Fitting a nanobody to the phage protein Acb1

This site posed a problem of mixed chemistry. Aromatic rings and prolines, many of them on loops, lay among lysines and acidic side chains, so a binder had to cover greasy surface while accommodating charges that would otherwise sit in water. The target was the anti-CBASS protein Acb1 from Acinetobacter phage Ac42. Every structure and binding verdict here came from computation, not experiment.

The target sequence was: MKLSDIDKGTYAAVKFDDSTLDMFQALQQIMELFNPVPRDKLHSTICFSRVKIPYIPLTEKMPIGSTHKLEVFEHNGKRALVVLLDSPYLESRHEYANILGATFDFPTYNPHVTLAYDIGAMEIPKHGVTGNPVVITHEYTEDLDLNWKP

The starting nanobody was: QVQLVESGGALVQPGGSLRLSCAASGFTFNDGIMRWYRQAPGKEREWVAAINLRLGKTTYEDSVKGRFTISRDDARNTVYLQMNSLKPEDTAVYYCAAQQIEDMYRDPFFFDYEHWGQGTQVTVSS

Structure prediction before any mutation:
């Protein structure tokens, strides 16, 4: 790590093929969500590191596992609807980032896709989506500006 | 850069009506979420209503459903909160907050910042 990288981090994530996006959008539509994540923004995070790492993204289309269950994440006073993924691929890629020196803000890595924000007090079944195949088109990376404000 | 200006707060009698305005600048209006919050004296700030300006969808906290209506004027980059059948418990400072939808899709959620106005006082009293 260079000294010039002290205020930068690394973000890595995956994008999905059309059949997987169609399945996520069908879930969004059934639940009449106020703030569904747009199709072109659906993703799953591999790495959100506060330290810059030399992560090399894989660009091949491939199956990575399946959906496990719906869950609610609560963060900064807001509730989000997510699909947890059963993905040995994502777990392996997260560990690749760890080997390169990535940090991680949470005690465990839970591969997931955020389907919606601002779900309020919505109650959801925890196991209505198990076993739907998940296929990615590619990984991508971005530099994180740790001082970034909107 | 992003600026939100609330207006329209006033003293009204129970059962009265009031329309609050939130004018936005420095913000891509058609790609935003705008939210109304309120804070009564001695209480924590609470969410009241929201509009997804990209999708045209609205949502409301249960105690205001049917009484409050959120709407928009795209020509003025302004969101309104029409408050009808006002009750003393609606007394609060009302805040407008805004967020670019484009900025919401980074994990973890803590990079998800709202821009806030300064608030406008609504008092419902005889």
């Amino acid at each position: 790590m260079k000294l010039s990288d002290i205020d930068k981090g690394t973000y890595a994530a995956v994008k999905f093929d059309d059949s997987t996006l169609d399945m996520f959008q069908a879930l969004q539509q059934i639940m009449e969500l106020f703030n569904p994540v747009p199709r072109d923004k659906l993703h799953s995070t591999i790495c959100f590191s506060r330290v810059k790492i030399p992560y090399i993204p894989l660009t091949e289309k491939m199956p990575i596992g399946s959906t496990h269950k719906l869950e609610v994440f609560e963060h900064n006073g807001k509730r989000a609807l997510v699909v947890l993924l059963d993905s040995p691929y994502l777990e392996s890629r997260h560990e690749y980032a760890n080997i390169l020196g990535a940090t991680f803000d949470f005690p465990t890595y839970n591969p997931h896709v955020t389907l919606a924000y601002d779900i309020g007090a919505m109650e959801i079944p925890k196991h209505g989506v198990t076993g739907n195949p998940v296929v990615i088109t590619h990984e991508y990376t971005e530099d994180l500006d740790l001082n970034w404000k909107p | 850069q992003v600026q939100l200006v609330e207006s329209g707060g006033a003293l009204v009698q129970p059962g009265g009506s009031l329309r609050l305005s939130c004018a936005a600048s420095g913000f891509t209006f058609n790609d935003g979420i705008m939210r109304w919050y309120r804070q009564a004296p001695g209480k924590e700030r609470e969410w009241v209503a929201a509009i997804n300006l990209r999708l045209g969808k609205t949502t409301y906290e249960d105690s205001v459903k049917g009484r409050f209506t959120i709407s928009r004027d795209d020509a003025r980059n302004t969101v309104y909160l029409q408050m009808n059948s006002l009750k003393p418990e609606d007394t609060a400072v009302y805040y407008c907050a805004a967020q670019q939808i484009e900025d919401m899709y980074r994990d973890p959620f803590f990079f998800d910042y709202e821009h806030w106005g300064q608030g406008t006082q609504v008092t419902v009293s005889s």

Numbering ran sequentially along each chain, without an antibody scheme. In the starting model, the binder's CDR2 loop gathered around target F34, while its long CDR3 reached target F48, K78, Y117 and P150. Each round mutated the best design so far, called the parent.

Round one combined R54N in CDR2 with I101L and P108E in CDR3. R54 had rested against target P38, I101 had no consistent partner, and P108 lay against target F48 and F106. The computed verdict was beneficial, and this variant became the parent. N54 made no lasting contact, L101 grazed target N35, and E108 kept target F48. Elsewhere, binder W47 met target G120, and CDR3 gained backbone hydrogen bonds to target Y117 and K78. The loop may have settled better, though no single mutation could be credited.

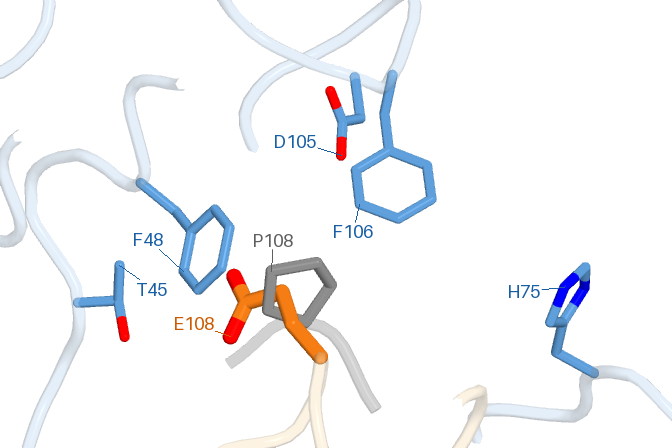
P108E is shown with the old side chain in gray, the new in orange, and target residues including F48 and F106 in blue. These views use one predicted model apiece and draw its polar contacts as dashes; the description keeps to bonds found in a majority of the models.

Round two tried L55F in CDR2, where leucine lay against target P36. On this prediction, binding would be far weaker, so the parent stayed. The nanobody could no longer be placed reliably, leaving no contacts to interpret. Perhaps the rigid ring needed more room than the leucine.

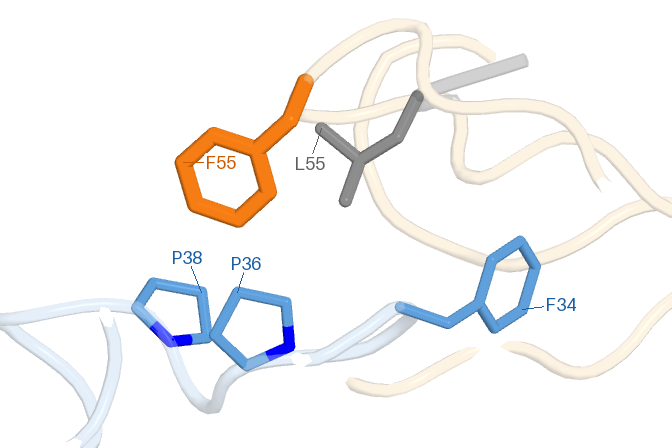
L55F is shown beside target F34, P36 and P38.

Round three brought together N52Y and T59V in CDR2 and Y105E in CDR3. N52 had hydrogen-bonded to target N35 and the F34 backbone, T59 touched target F34, and Y105 lay across target V37, P38, K41 and Y117. With these introduced, the forecast was severe impairment, and they were dropped. No trustworthy complex emerged. Losing either the asparagine's hydrogen bonds or the tyrosine's broad packing could have been responsible.

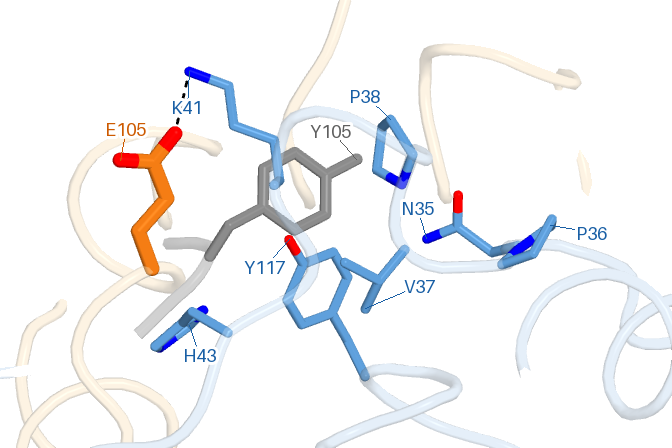
Y105E is shown among target V37, P38, K41 and Y117.

Round four made F111L in CDR3, whose ring had contacted target F73, E74, H75 and K78. The change was predicted to be inconsequential and was not kept. Leucine lay against target F48 instead, and binder Y37 gained a hydrogen bond to target K78, possibly offsetting the lost packing.

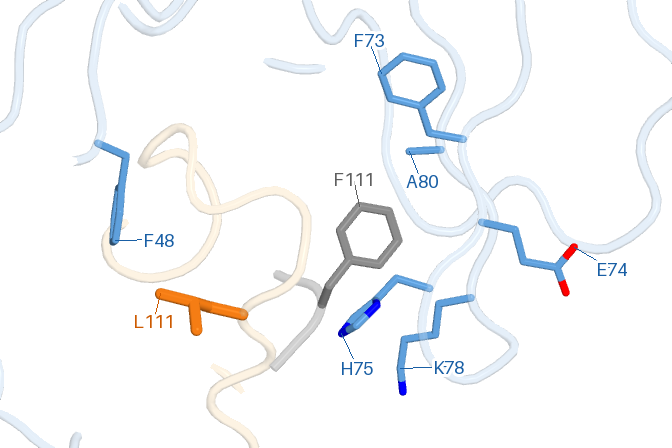
F111L is shown with target F48, F73, H75 and K78.

Round five tested D103V in CDR3, where aspartate only brushed target W148 and P150. By this prediction, binding would be about the same, and the parent stood. Valine packed against target W148, but binder I33 and W47 lost packing elsewhere, suggesting an even trade.

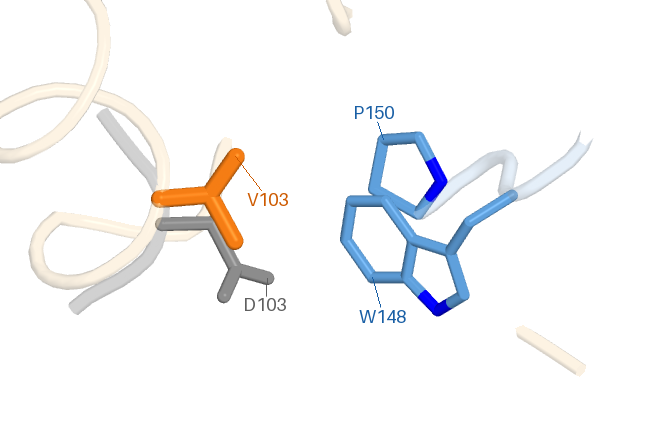
D103V is shown near target W148 and P150.

Round six made Y105V alone, replacing the ring that spanned target V37, P38, K41 and Y117. The expected result was a large impairment, so tyrosine stayed. The model found no dependable placement. A short, branched side chain probably could not cover this patch, however hydrophobic it was, and losing the ring might also have sufficed to explain round three.

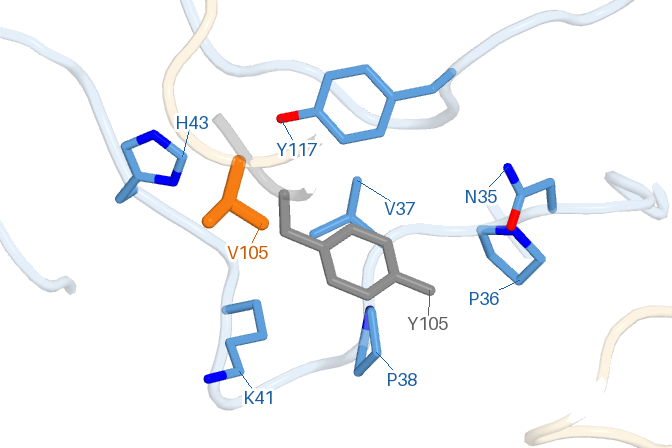
Y105V is shown among target V37, P38, K41 and Y117.

Round seven joined T58L in CDR2 to M104N and F110Y in CDR3. T58 had skimmed target F34, M104 rested on target Y117, and F110 contacted target K78, R79, Y117 and D118. The computed verdict was neutral, leaving the parent in place. L58 remained peripheral, N104 hydrogen-bonded to target E142, and Y110 to target D118. New hydrogen bonds must repay the cost of shedding water, and these may only have broken even.

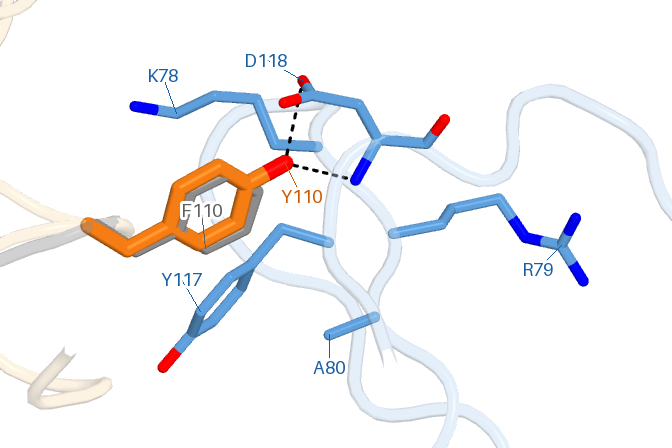
F110Y is shown with target K78, R79, Y117 and D118.

Round eight introduced T59M in CDR2, where threonine touched only target F34. On this prediction, binding would be stronger, and the variant became the parent. Methionine kept that contact and extended to target I119 and G120 as the nanobody shifted. Its long, flexible, nonpolar side chain plausibly bridged two target loops that threonine could not span.

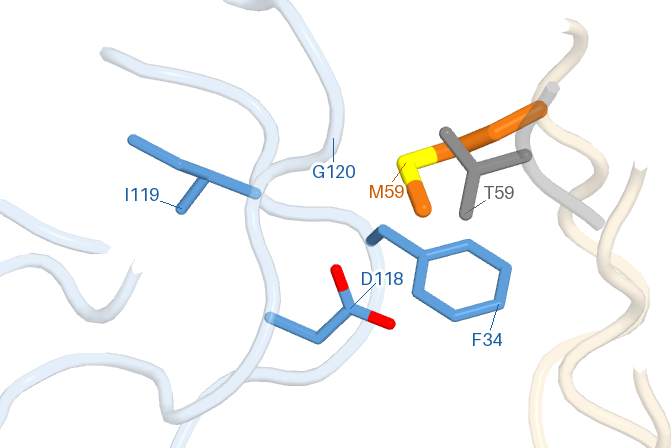
T59M is shown with target F34, D118, I119 and G120.

Round nine made E114Q in CDR3, at a glutamate salt-bridged to target K78. The forecast was essentially no change, and glutamate was retained. Glutamine hardly reached the lysine, while new hydrogen bonds appeared elsewhere. That salt bridge therefore seemed dispensable.

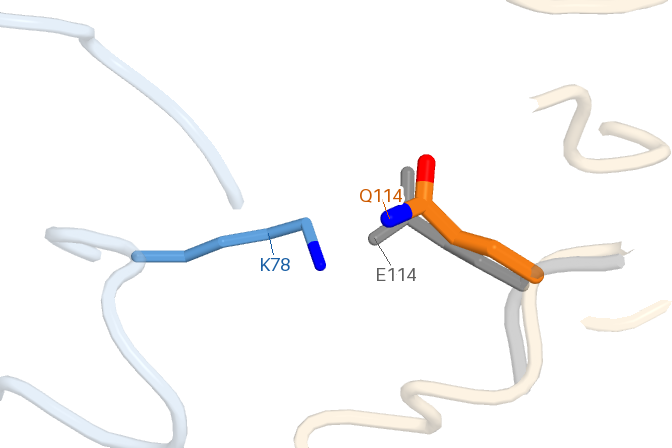
E114Q is shown beside target K78.

Round ten installed tryptophans through M59W, R106W and H115W. M59 had bridged target F34, I119 and G120, while in CDR3, R106 lay on target W148 and H115 on target P150. The computed verdict was strongly detrimental, and the set was discarded. No credible binding arrangement was found. Crowding was a reasonable guess, but the responsible ring could not be identified.

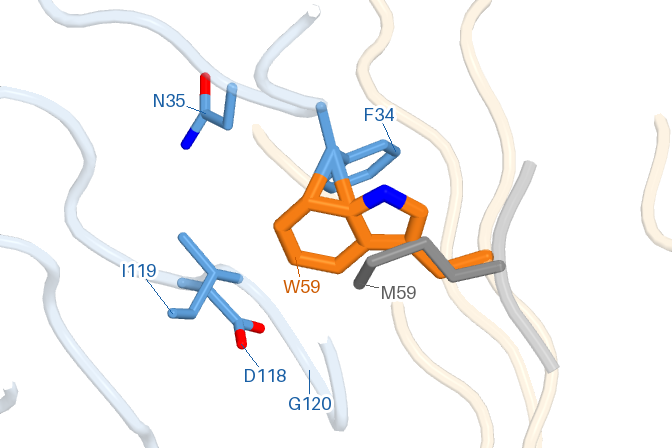
M59W is shown near target F34, I119 and G120.

Round eleven tried K57I in CDR2. Lysine had packed against target F34 and hydrogen-bonded to the backbone of target L33. According to the model, binding would be weaker, so lysine stayed. Isoleucine preserved the packing but had no side-chain donor for the bond. The nanobody shifted, and binder M59 lost target I119 and G120, suggesting that lysine helped position its neighbor.

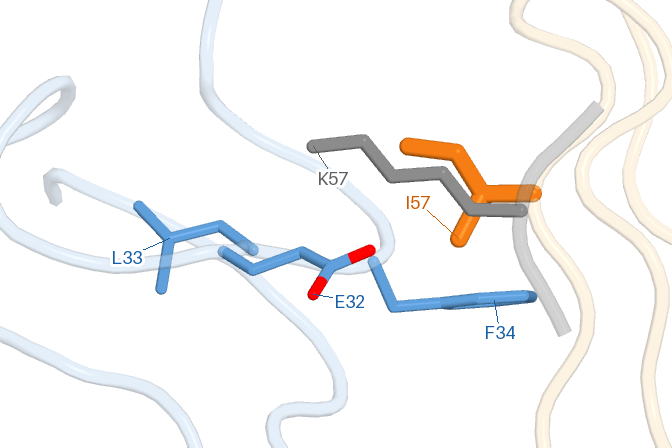
K57I is shown with target E32, L33 and F34.

Round twelve combined the reversion M59T with Q99E and F109L in CDR3. M59 had touched target F34, I119 and G120, Q99 had no regular partner, and F109 lay against target T45 and F48. Together they brought a large predicted impairment and were rejected. T59 held only target F34, E99 grazed target K78, and L109 moved to target F73, H112, T114 and Y117. Losing the methionine bridge probably contributed, though its share was unknown.

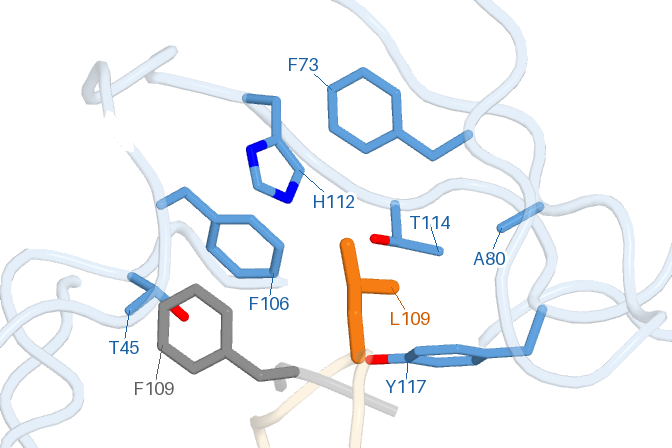
F109L is shown among target T45, F73, H112, T114 and Y117.

Round thirteen repeated M59T and F109L from the same parent, now with R106P, replacing an arginine that rested on target W148. The computed verdict was detrimental, and the parent remained. T59 again reached only target F34, P106 met target Y11 and F48, and L109 lay against target W148 in a shifted complex. The shortened residue 59 was again a suspect, but the other mutations could not be cleared.

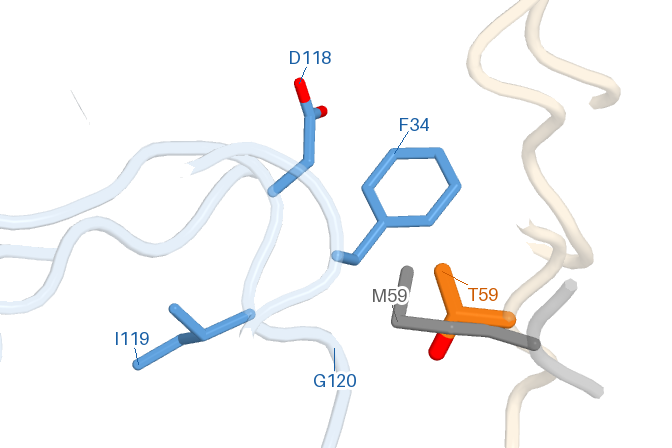
M59T is shown with target F34, D118, I119 and G120.

Round fourteen made F109G, removing the CDR3 ring that contacted target T45 and F48. On this prediction, binding would be stronger, and glycine was carried forward. It scarcely touched target H75, N76 and Y117, but its neighbors rearranged: binder F110 took over target F48, and binder E108 gained a backbone hydrogen bond to target Y117, despite approaching the like charge of target E142. Glycine's small size and flexibility probably let the loop seat itself better.

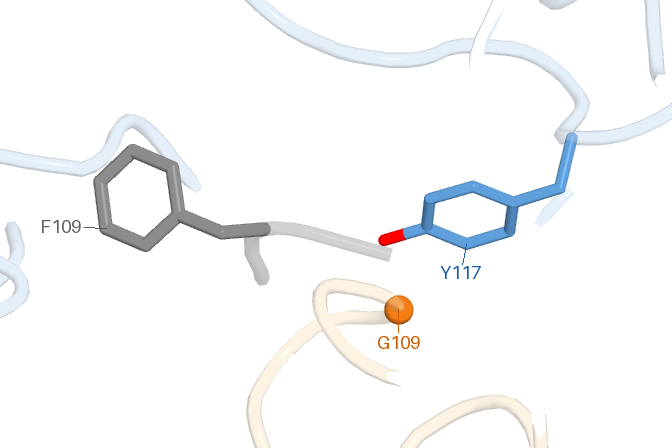
F109G is shown near target Y117, with the old binder laid onto the new pose.

Round fifteen tested M104R, where methionine lay on target Y117. With arginine introduced, the forecast was severe impairment, so methionine stayed. Arginine formed a salt bridge with target E142, but the nanobody shifted, binder Y105 lost target V37, and binder R106 lost target W148. Asparagine had reached the same glutamate in round seven's neutral combination, so arginine's length or charge may have been what disturbed the packing.

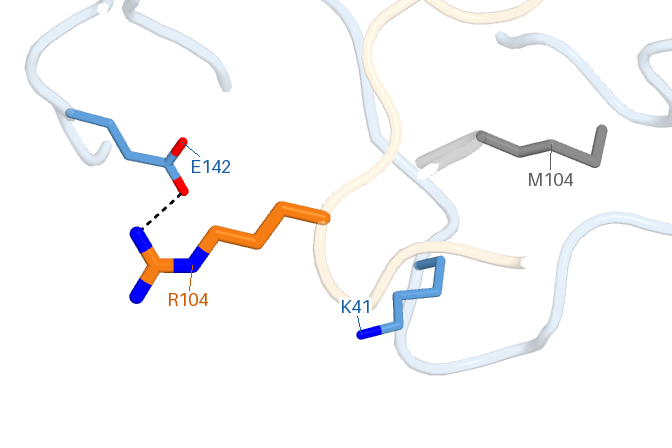
M104R is shown with target K41 and E142, the old binder overlaid on the new pose.

Round sixteen made F110S. In this parent, F110 packed against target F48 and made a backbone hydrogen bond to target H75. The change was computed to be detrimental and was dropped. Serine merely brushed target W148, and binder E108 lost its backbone bond to target Y117. Since tyrosine had been tolerated in round seven's combination, the position appeared to prefer a ring.

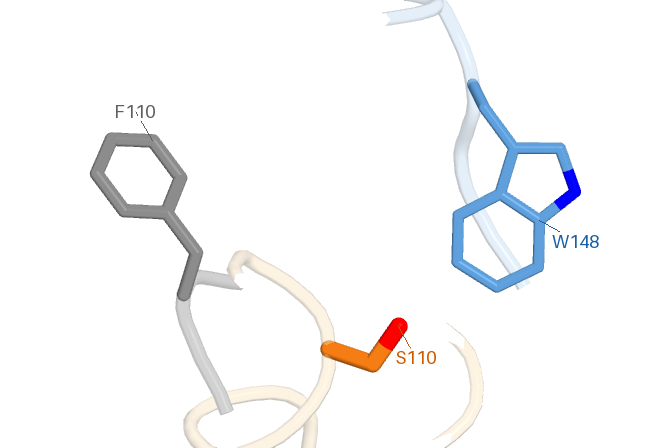
F110S is shown near target W148, the old binder overlaid on the new pose.

Round seventeen tried H115I at the end of CDR3, where histidine rested against target P150. By this prediction, binding would be much weaker, and histidine stayed. Isoleucine found no stable partner, and binder N52, M104 and R106 also lost contacts. A flat ring against proline may have steadied the loop, though that local contact hardly explained so large an effect.

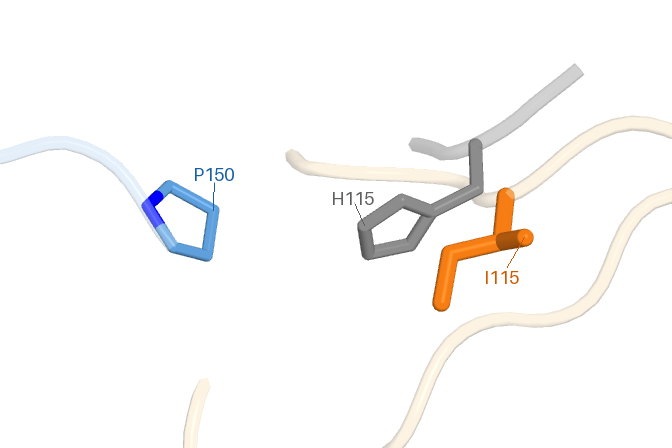
H115I is shown beside target P150.

Round eighteen combined A50Y and T58V in CDR2 with Y113M in CDR3. A50 had packed against target F34, T58 skimmed it, and Y113 lay on target W148 and P150. The forecast was a large impairment, and the parent stood. The nanobody adopted a different orientation, with Y50 touching target F34 and D118 and hydrogen-bonding to target N35. V58 stayed peripheral, and M113 only grazed target F48 and L146. Added bulk at 50 or the missing ring at 113 might have displaced it.

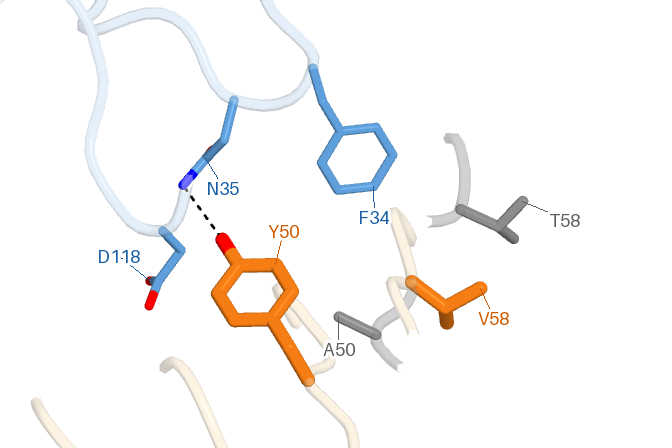
A50Y and T58V are shown with target F34, N35 and D118.

Round nineteen made M104T, D107M and D112E in CDR3. M104 had contacted target Y117, D107 touched target F48, and D112 lay against target N76 while salt-bridging target K78. The computed verdict was detrimental, and none was kept. M107 spread across target Y11, F48, E142 and L144, but T104 hardly reached target Y117, and E112 hydrogen-bonded to target N76 without the salt bridge. The losses apparently outweighed the added packing.

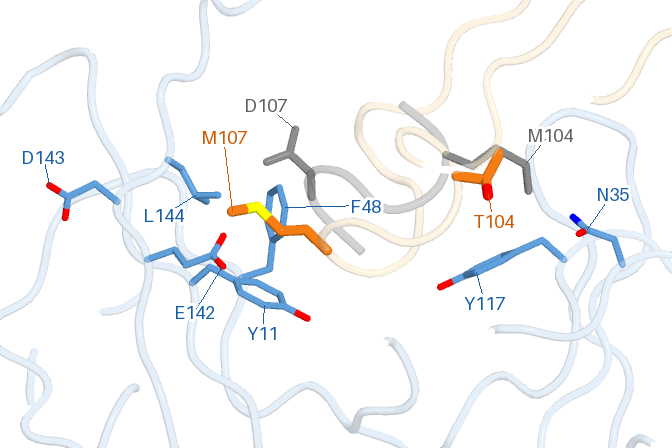
D107M and M104T are shown with target Y11, F48, Y117, E142 and L144.

The best design overall came from round fourteen and carried R54N, T59M, I101L, P108E and F109G. It was predicted to bind far better than the start, with a confidently modelled interface.

Its sequence was: QVQLVESGGALVQPGGSLRLSCAASGFTFNDGIMRWYRQAPGKEREWVAAINLNLGKTMYEDSVKGRFTISRDDARNTVYLQMNSLKPEDTAVYYCAAQQLEDMYRDEGFFDYEHWGQGTQVTVSS

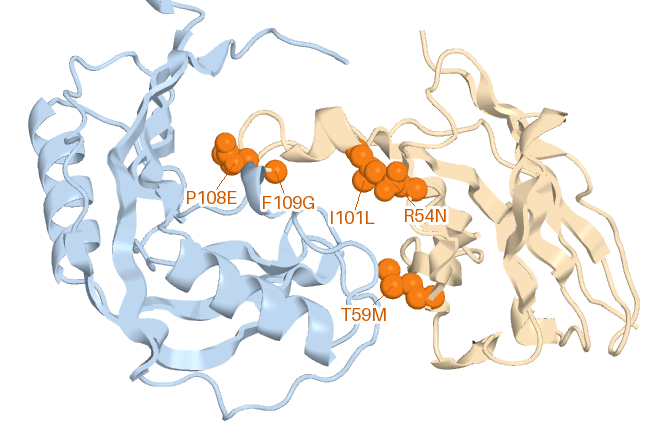
The whole final complex is shown with the target pale blue, the binder pale orange, and side chains differing from the start as orange spheres.

So what did this target want? Around target F34, the predictions favored a close-fitting CDR2: leucine at binder position 55, lysine at 57 to reach the target backbone, and methionine at 59 to extend to target I119 and G120. Binder A50 and N52 completed that patch, although neither was tested alone. In CDR3, they favored Y105 across the target's V37, P38, K41 and Y117, methionine at 104, a ring at 110 against target F48, and histidine at 115 against target P150, with glycine at 109 apparently giving the loop room to settle. Binder Y113 also covered the target's tail, and binder D112 paired with target K78, but their individual worth remained untested.

The predictions argued against a ring at binder position 55, small replacements at 105 or 110, isoleucine at 57 or 115, and arginine at 104. They were largely indifferent to the mutations tried at 103, 111 and 114, and they gave no reason to chase a new salt bridge or hydrogen bond at the expense of existing packing.